A proline in a surface loop is the landmark of this site on a DUF2141 domain-containing protein from Pseudomonas sp. TTU2014-080ASC. The binder is a nanobody, numbered sequentially rather than by an antibody scheme. All structures and binding changes here come from computational modelling, not measurement.

Target: MGRQSYAGDVLVTVEGIQATATLYGALVNSTSGDWAQPALQVSRNEGETLHFADVPAGEYAIQVFQDLNGNAELDQSRRGVPLEPVGFSGNPSLFNGKPSADKARFEHGSADTQVSIRLRQPKKRN

Starting nanobody: EVQLVESGGGLVQAGGSLRLFCAASGFTLSNDATAWLRQAPGKRREWVALINPEGKTYYADSVKDRFTISRDNAKNTVSLQMNSLKPEDTAIYFCARAEGITKQLWGQGTQVTVSS

Predicted structure:
């Protein structure tokens, strides 16, 4: 099935990669401001980019992480602090912890959208 | 042990109505956001509606004003009332809850077929 009746793609370039590991990204609707919703698409790659195909026009948010131990999950402390590199579309401040999805919001129209996301390394090294 | 089970799908003529149900076991629905998504043959899964723990609702533009998501906390169910159905609404409908960034708890889905 080729690209036909849908809008363009969302192409993510991830910066700040320091280790070789699988990237995962989750695309969500940003309207609710809540990350705790099922992802619309999930993308994974062994490199530095993520691709979300045929995304309808709208407002979205993306969170990414690098899966350092291969369990396909974001490892976190018991207080929810990421133990693996993470990043969010729009590169919002992480001073107050995980931003709400609306702070990571970006608009996507009918053409391809390019998003640059910088990974933040966990504060405790290993 | 935790499950979501959809029901209420079927065949309906265009312009008709149908109500879907999503029953949860092993957890309390009102503690989490619950979404309805749908997937037509050969298409990607698309978001339909969301209800958050506070009871606020959100809809995809394609279904706004035709579909209503609601939650019955006493029965631990979420429902999707679908009115003014179109052939384009034909899909397998799933309810879902996030279990992590990349993983979701899904039901098995219920087929909705809208004939012209």
């Amino acid at each position: 099935m080729g690209r036909q009746s849908y809008a363009g793609d969302v192409l993510v370039t991830v910066e700040g990669i320091q280790a070789t590991a699988t990237l995962y990204g989750a695309l969500v609707n940003s309207t609710s401001g809540d990350w705790a919703q099922p992802a619309l698409q999930v993308s994974r790659n062994e490199g530095e980019t993520l691709h979300f195909a045929d995304v309808p026009a709208g407002e979205y948010a993306i969170q990414v992480f690098q899966d350092l131990n291969g369990n396909a999950e974001l490892d976190q402390s018991r207080r929810g602090v990421p133990l693996e590199p993470v990043g969010f579309s729009g590169n919002p401040s992480l001073f107050n912890g995980k931003p709400s999805a609306d702070k990571a919001r970006f608009e996507h129209g009918s053409a391809d959208t390019q998003v640059s996301i910088r990974l933040r390394q966990p504060k405790k090294r290993n | 042990e935790v499950q979501l089970v959809e029901s209420g799908g079927g065949l309906v003529q265009a312009g008709g109505s149908l109500r879907l149900f999503c029953a949860a076991s092993g957890f309390t629905l009102s503690n989490d956001a619950t979404a309805w998504l749908r997937q037509a043959p050969g298409k990607r899964r698309e978001w339909v509606a969301l209800i958050n723990p506070e009871g606020k609702t959100y809809y995809a533009d394609s279904v706004k004003d035709r579909f209503t998501i609601s939650r019955d906390n006493a029965k631990n169910t979420v429902s999707l009332q679908m009115n003014s159905l179109k052939p384009e609404d034909t899909a397998i409908y799933f309810c879902a809850r996030a279990e992590g960034i990349t993983k979701q708890l899904w039901g098995q889905g219920t087929q909705v077929t809208v004939s012209s």

That proline, target Pro38, meets binder Ala35, Ala96 and Gln104. Nearby, CDR3 lies against a largely hydrophobic patch around target Phe65. Each step is compared with the reference, the best design so far.

## Step 1: Positions 58 and 102

Binder Tyr58→Leu with Thr102→Ser gives far lower predicted affinity. In the reference, CDR2's Tyr58 rests on target Thr31 and Ser32, while CDR3's Thr102 touches Tyr24, Val42 and Phe65 and hydrogen-bonds to the Ala72 backbone. The variant has no reliable pose, but losing an aromatic ring and a methyl plausibly weakens both patches.

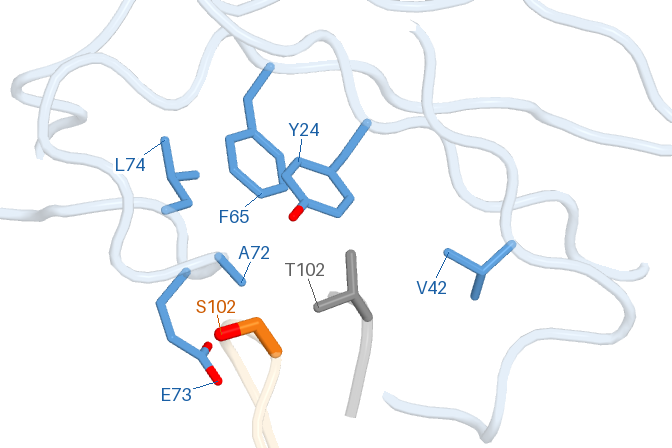
Thr102→Ser (old side chain gray, new orange) on the reference pose, near target Tyr24, Val42 and Phe65 (blue). Each close-up shows one of several predicted models, with close polar atoms joined by dashes; the discussion ignores those that don't recur across predictions.

## Step 2: Positions 55, 99 and 104

Gly55→Asn, Glu99→Lys and Gln104→Tyr are computed to be highly unfavorable. Only Gln104, in CDR3, had a steady contact, with target Pro38. A bulky ring may not fit there, though the uncertain pose leaves the cause open.

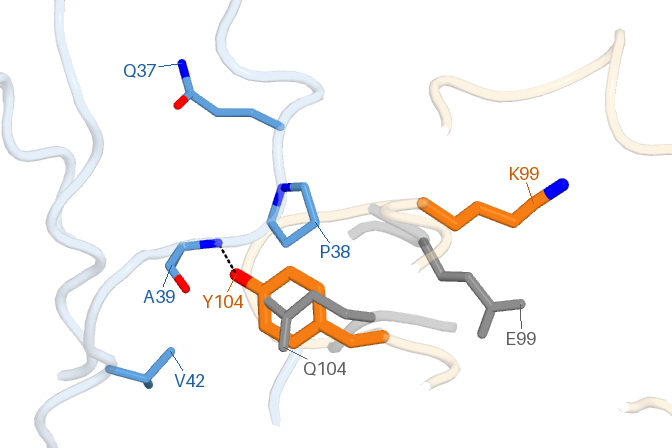
Gln104→Tyr and Glu99→Lys with target Gln37, Pro38 and Ala39.

## Step 3: Positions 50, 96 and 98

Predicted affinity is much lower with Leu50→Ala, Ala96→Thr and Ala98→Thr. The CDR3 alanines sat against target Pro38 and Gln37, respectively, and CDR2's Leu50 grazed Ser32 and Gln37. No dependable pose emerges; branched threonines could crowd the target loop.

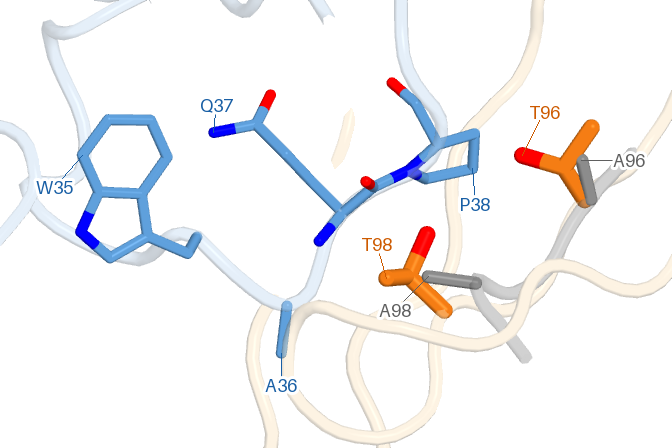
Ala98→Thr and Ala96→Thr on the reference pose, beside target Gln37 and Pro38.

## Step 4: Positions 32, 100 and 102

Asp32→Pro, Gly100→Arg and Thr102→Ser lower predicted affinity. The model cannot place this variant confidently. Neither Asp32 nor Gly100 had a stable contact, so suspicion falls again on Thr102's missing methyl, although proline could also distort CDR1.

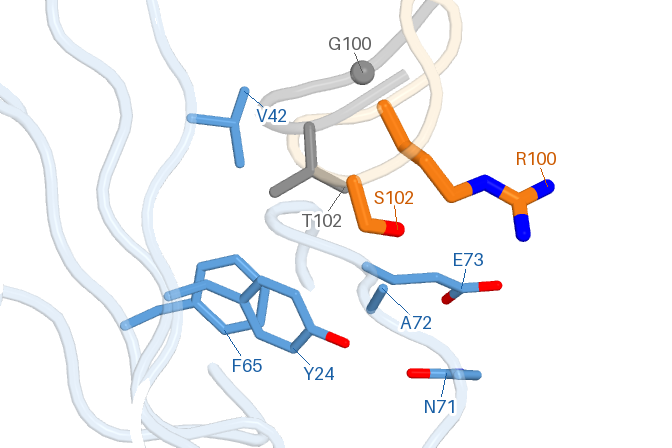
Thr102→Ser and Gly100→Arg with target Tyr24, Phe65 and Glu73.

## Step 5: Positions 98 and 102

The pair Ala98→Asp and Thr102→Asn is computed to be very unfavorable. Asparagine probably suits the hydrophobic patch poorly, and aspartate puts a charge where a methyl met target Gln37. Without a trustworthy pose, both explanations are tentative.

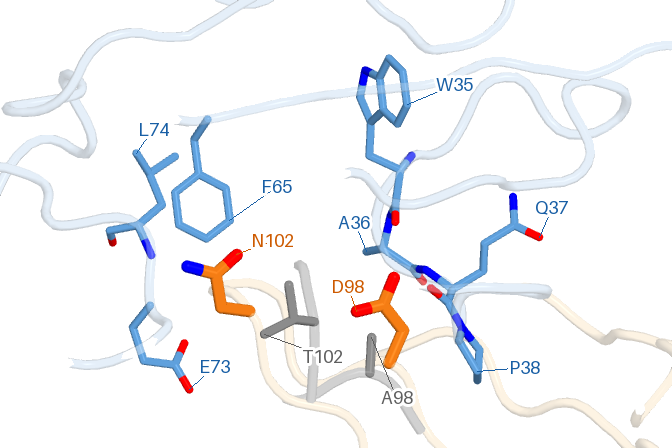
Thr102→Asn and Ala98→Asp on the reference pose, near target Phe65 and Gln37.

## Step 6: Positions 97 and 101

With Arg97→Lys and Ile101→Val in CDR3, predicted affinity is higher, and both are kept. Valine retains isoleucine's contacts with target Gln63, Phe65 and Leu74, and lysine, like arginine, only brushes Pro38. Meanwhile binder Gln104 gains packing and a backbone hydrogen bond with target Ala39, so the benefit may be indirect.

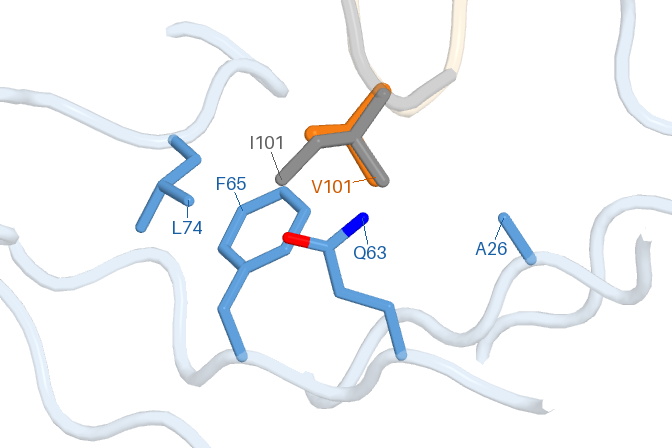
Ile101→Val with target Gln63, Phe65 and Leu74.

## Step 7: Positions 97 and 100

Lys97→Val plus Gly100→Lys gives lower predicted affinity. Position 97 still skims target Pro38, and Lys100 forms a salt bridge with Glu73, which glycine hardly reached. However, binder Lys103 stops packing against Glu73 and Ala98 leaves Gln37, losses that may outweigh the new charge pair.

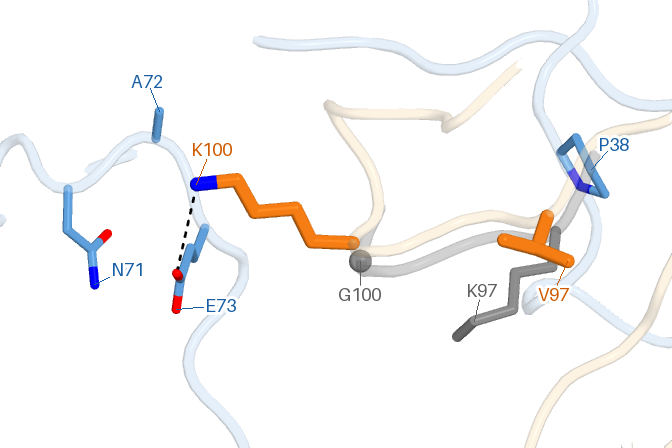
Gly100→Lys and Lys97→Val with target Glu73 and Pro38.

## Step 8: Positions 33, 98 and 100

Ala33→Pro, Ala98→Arg and Gly100→Thr are computed to be favorable and join the reference. In CDR1, Pro33 settles on target Ala36 and Gln37, where alanine only grazed the loop. Arg98 adds Ala36 to its Gln37 contact, and Thr100 meets Glu73 as binder Lys103 loses its packing there. Fuller coverage of the loop is a likely reason, but no single substitution can be credited.

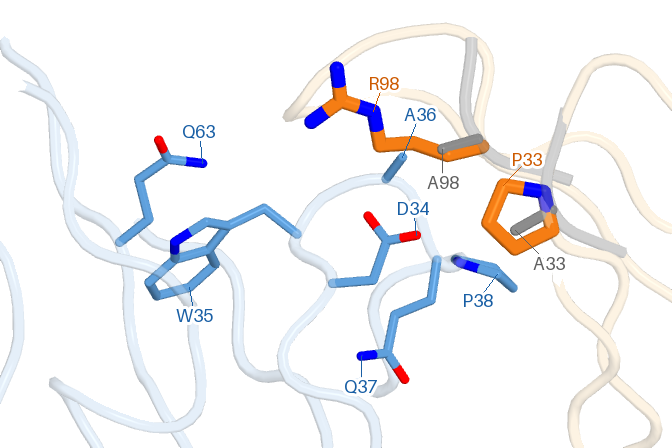
Ala98→Arg and Ala33→Pro with target Ala36 and Gln37.

## Step 9: Positions 35, 50 and 58

Ala35→Pro, Leu50→Met and Tyr58→Leu sharply lower predicted affinity, and the pose is unresolved. The original residues touched target Pro38, Gln37 and the Thr31–Ser32 pair, respectively. Proline also lacks a backbone NH, which could disrupt the binder's strand at position 35.

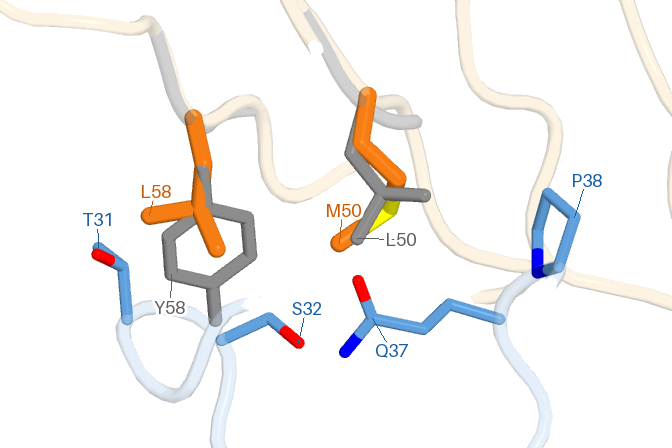
Tyr58→Leu and Leu50→Met on the reference pose, near target Thr31, Ser32 and Gln37.

## Step 10: Positions 98 and 104

For Arg98→Ala with Gln104→Phe, predicted affinity is far lower. No pose is convincing, but phenylalanine cannot reproduce glutamine's side-chain hydrogen bonding near target Ala39, and alanine probably gives up arginine's reach to Ala36.

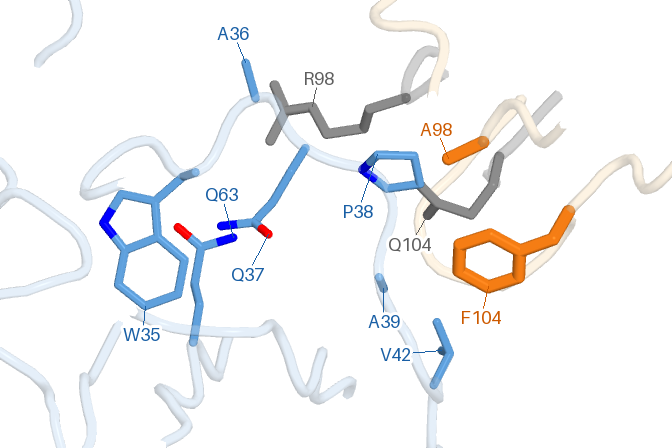
Gln104→Phe and Arg98→Ala with target Ala36, Pro38 and Ala39.

## Step 11: Positions 58 and 96

Tyr58→Gln and Ala96→Val are computed to be unfavorable. Gln58 stays on target Ser32 and swaps packing on Thr31 for hydrogen bonds. Val96 still meets Pro38, and binder Leu37 gains target Leu40. These contacts do not explain the decline.

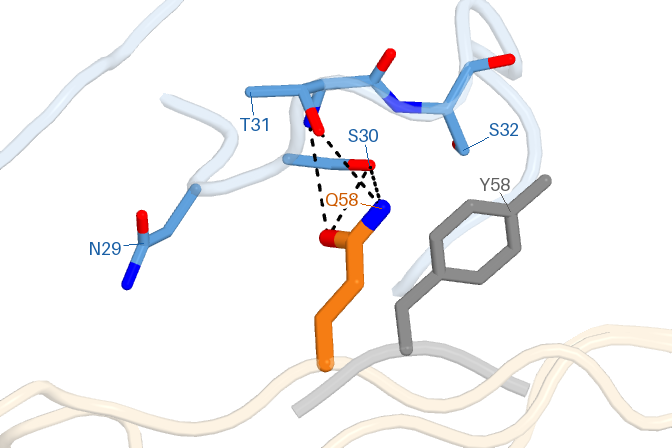
Tyr58→Gln with target Thr31 and Ser32.

## Step 12: Positions 58 and 104

Combining Tyr58→Thr and Gln104→Leu makes predicted affinity much lower. Threonine offers target Thr31 and Ser32 less surface, and leucine has no amide for the Ala39 backbone. Either could matter, since the binder's placement is uncertain.

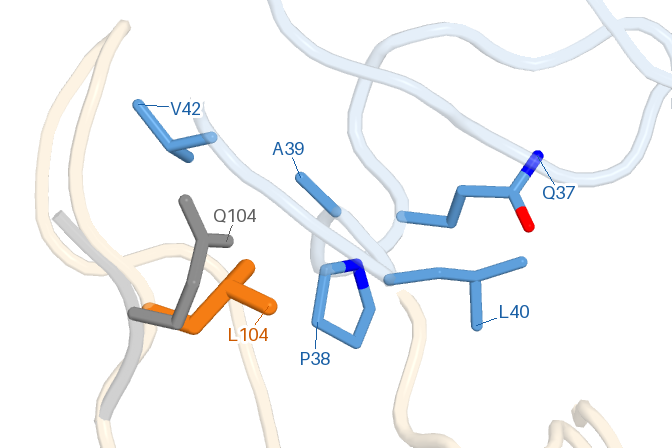
Gln104→Leu on the reference pose, beside target Pro38 and Ala39.

## Step 13: Positions 33 and 97

Pro33→Val and Lys97→Phe prove strongly unfavorable in the calculation. The ring that lay on target Ala36 and Gln37 is gone, and a bulky aromatic replaces a lysine that scarcely met Pro38. The binder's loops may change shape, but no firm pose confirms this.

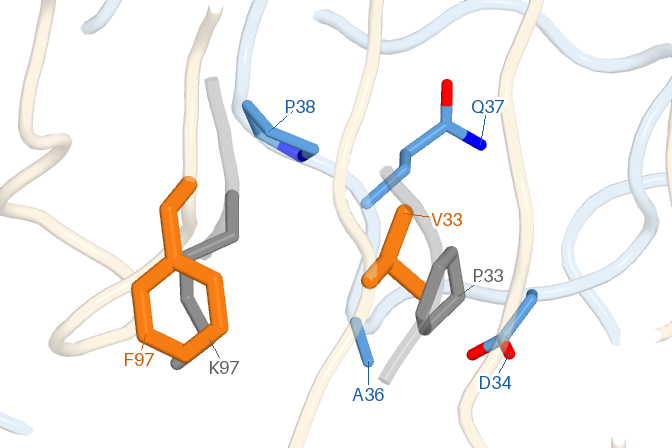
Pro33→Val and Lys97→Phe with target Ala36, Gln37 and Pro38.

## Step 14: Positions 96 and 104

Predicted affinity is far lower after Ala96→Pro and Gln104→Arg. Both positions bordered target Pro38. Proline may strain the base of CDR3 and arginine may overshoot the Ala39 backbone, though the model settles on no clear arrangement.

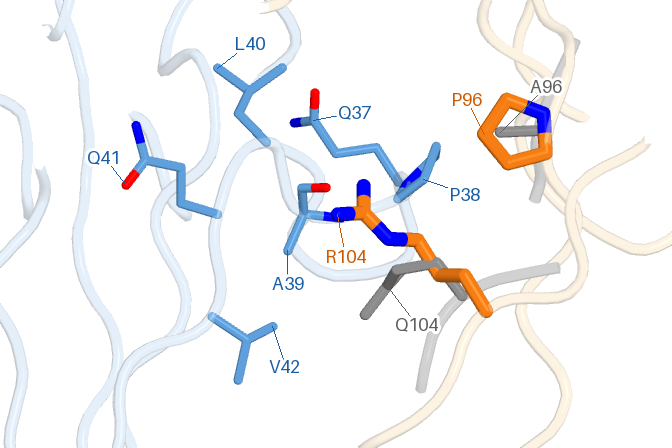
Gln104→Arg and Ala96→Pro on the reference pose, near target Pro38 and Ala39.

## Step 15: Positions 33 and 50

Pro33→Gln with Leu50→Thr is computed to be highly unfavorable. Both nonpolar side chains leaned on target Gln37. The pose is unreliable, but polar replacements would plausibly cover this loop less well.

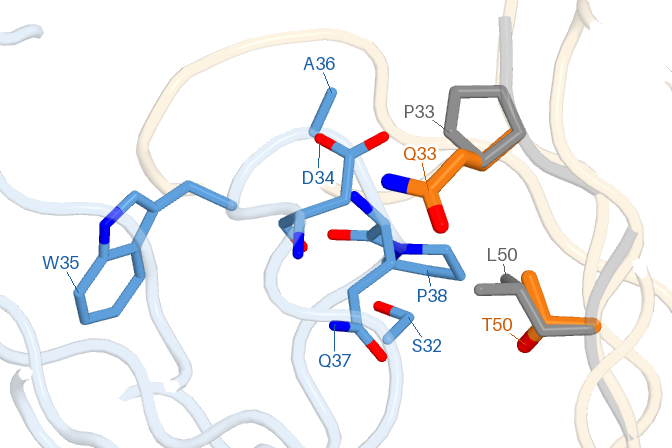
Pro33→Gln and Leu50→Thr on the reference pose, near target Ala36 and Gln37.

## Step 16: Positions 52 and 101

Asn52→Asp and Val101→Ile raise predicted affinity and are carried forward. In the current reference, Val101 reaches only target Gln63 and Phe65; the longer isoleucine recovers Leu74. CDR2's Asp52 loses asparagine's faint contact with target Asp34. Better hydrophobic packing may explain the gain, and it hints that valine was not what helped in step 6.

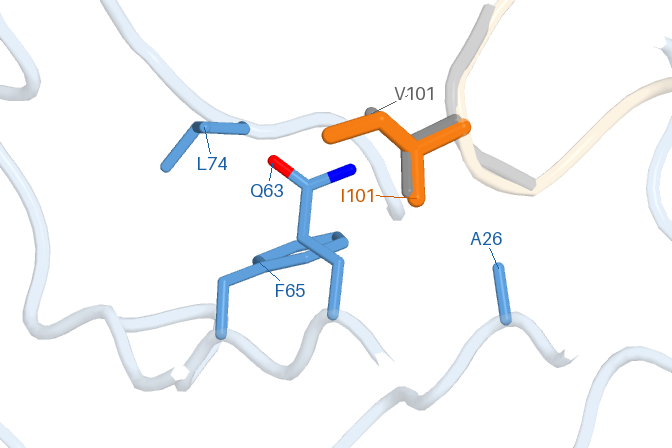
Val101→Ile with target Gln63, Phe65 and Leu74.

## Step 17: Positions 33 and 50

With Pro33→Ser and Leu50→Asn, predicted affinity is lower. Ser33 hydrogen-bonds to target Asp34 but gives up packing on Ala36 and Gln37, while Asn50 merely brushes Ser32 and Gln37. The hydrogen bond apparently does not repay the lost packing.

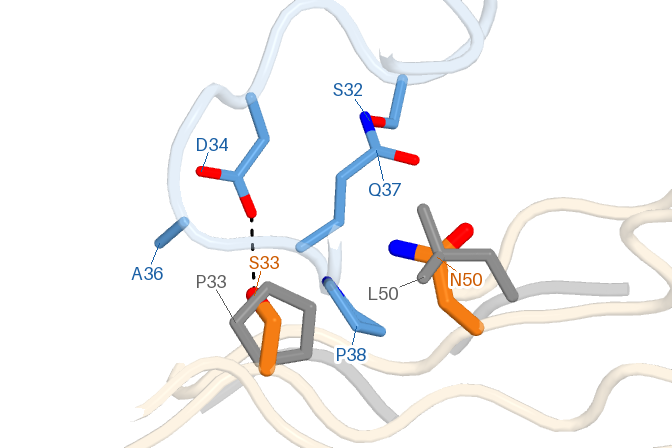
Pro33→Ser and Leu50→Asn with target Asp34, Ala36 and Gln37.

## Step 18: Positions 58, 97 and 98

Tyr58→Gln, Lys97→Phe and Arg98→Val are computed to be very unfavorable, and the pose shifts. Arg98, despite lying near the target's like-charged Lys98, packed on Ala36 and hydrogen-bonded to the Trp35 backbone; valine touches Pro38 instead. Gln58 moves from Thr31 and Ser32 to Asp34, and Phe97 has no steady partner. Binder Pro33 loses Gln37, and framework Arg44 loses its salt bridge to Asp54. New contacts by binder Leu37, Trp47 and Leu50 seemingly cannot compensate.

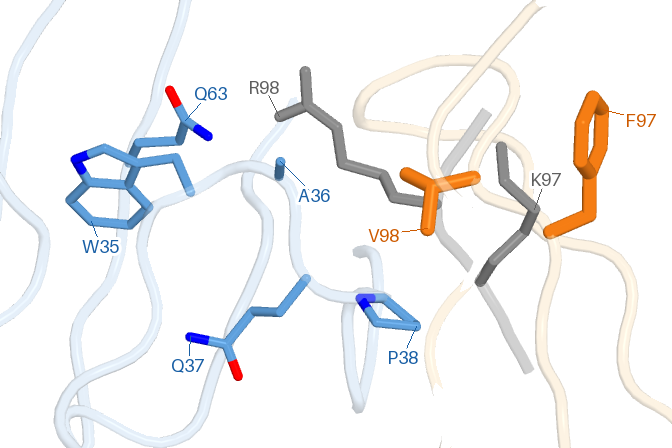
Arg98→Val and Lys97→Phe with target Trp35, Ala36 and Pro38.

## What the predictions favor

The best design comes from step 16 and carries Ala33→Pro, Asn52→Asp, Arg97→Lys, Ala98→Arg and Gly100→Thr. Its interface is confidently modelled, and its predicted affinity is far higher than the starting nanobody's.

Final nanobody: EVQLVESGGGLVQAGGSLRLFCAASGFTLSNDPTAWLRQAPGKRREWVALIDPEGKTYYADSVKDRFTISRDNAKNTVSLQMNSLKPEDTAIYFCAKRETITKQLWGQGTQVTVSS

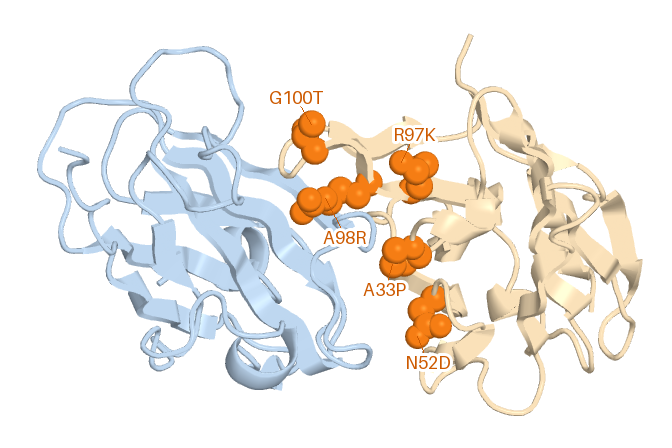
The final complex, with the target pale blue, the binder pale orange and side chains changed from the start as orange spheres.

Because substitutions always came in groups, each positional preference is an inference. The predictions favor close coverage of the target's Trp35–Ala39 loop: nonpolar Pro33 and Leu50 against Gln37, small Ala35 and Ala96 against Pro38, and long Arg98 and Gln104 reaching backbone hydrogen bonds. At the Phe65 patch, they favor hydrophobic Ile101 and Thr102, which offers both a methyl and a hydroxyl. Aromatic Tyr58 covers target Thr31 and Ser32, while framework Leu37, Arg44 and Trp47 meet target Leu40, Asp54 and Asn29.

The predictions argue against replacing binder Tyr58, Thr102 or Gln104, putting proline at 35 or 96, or giving up packing for an isolated hydrogen bond or salt bridge.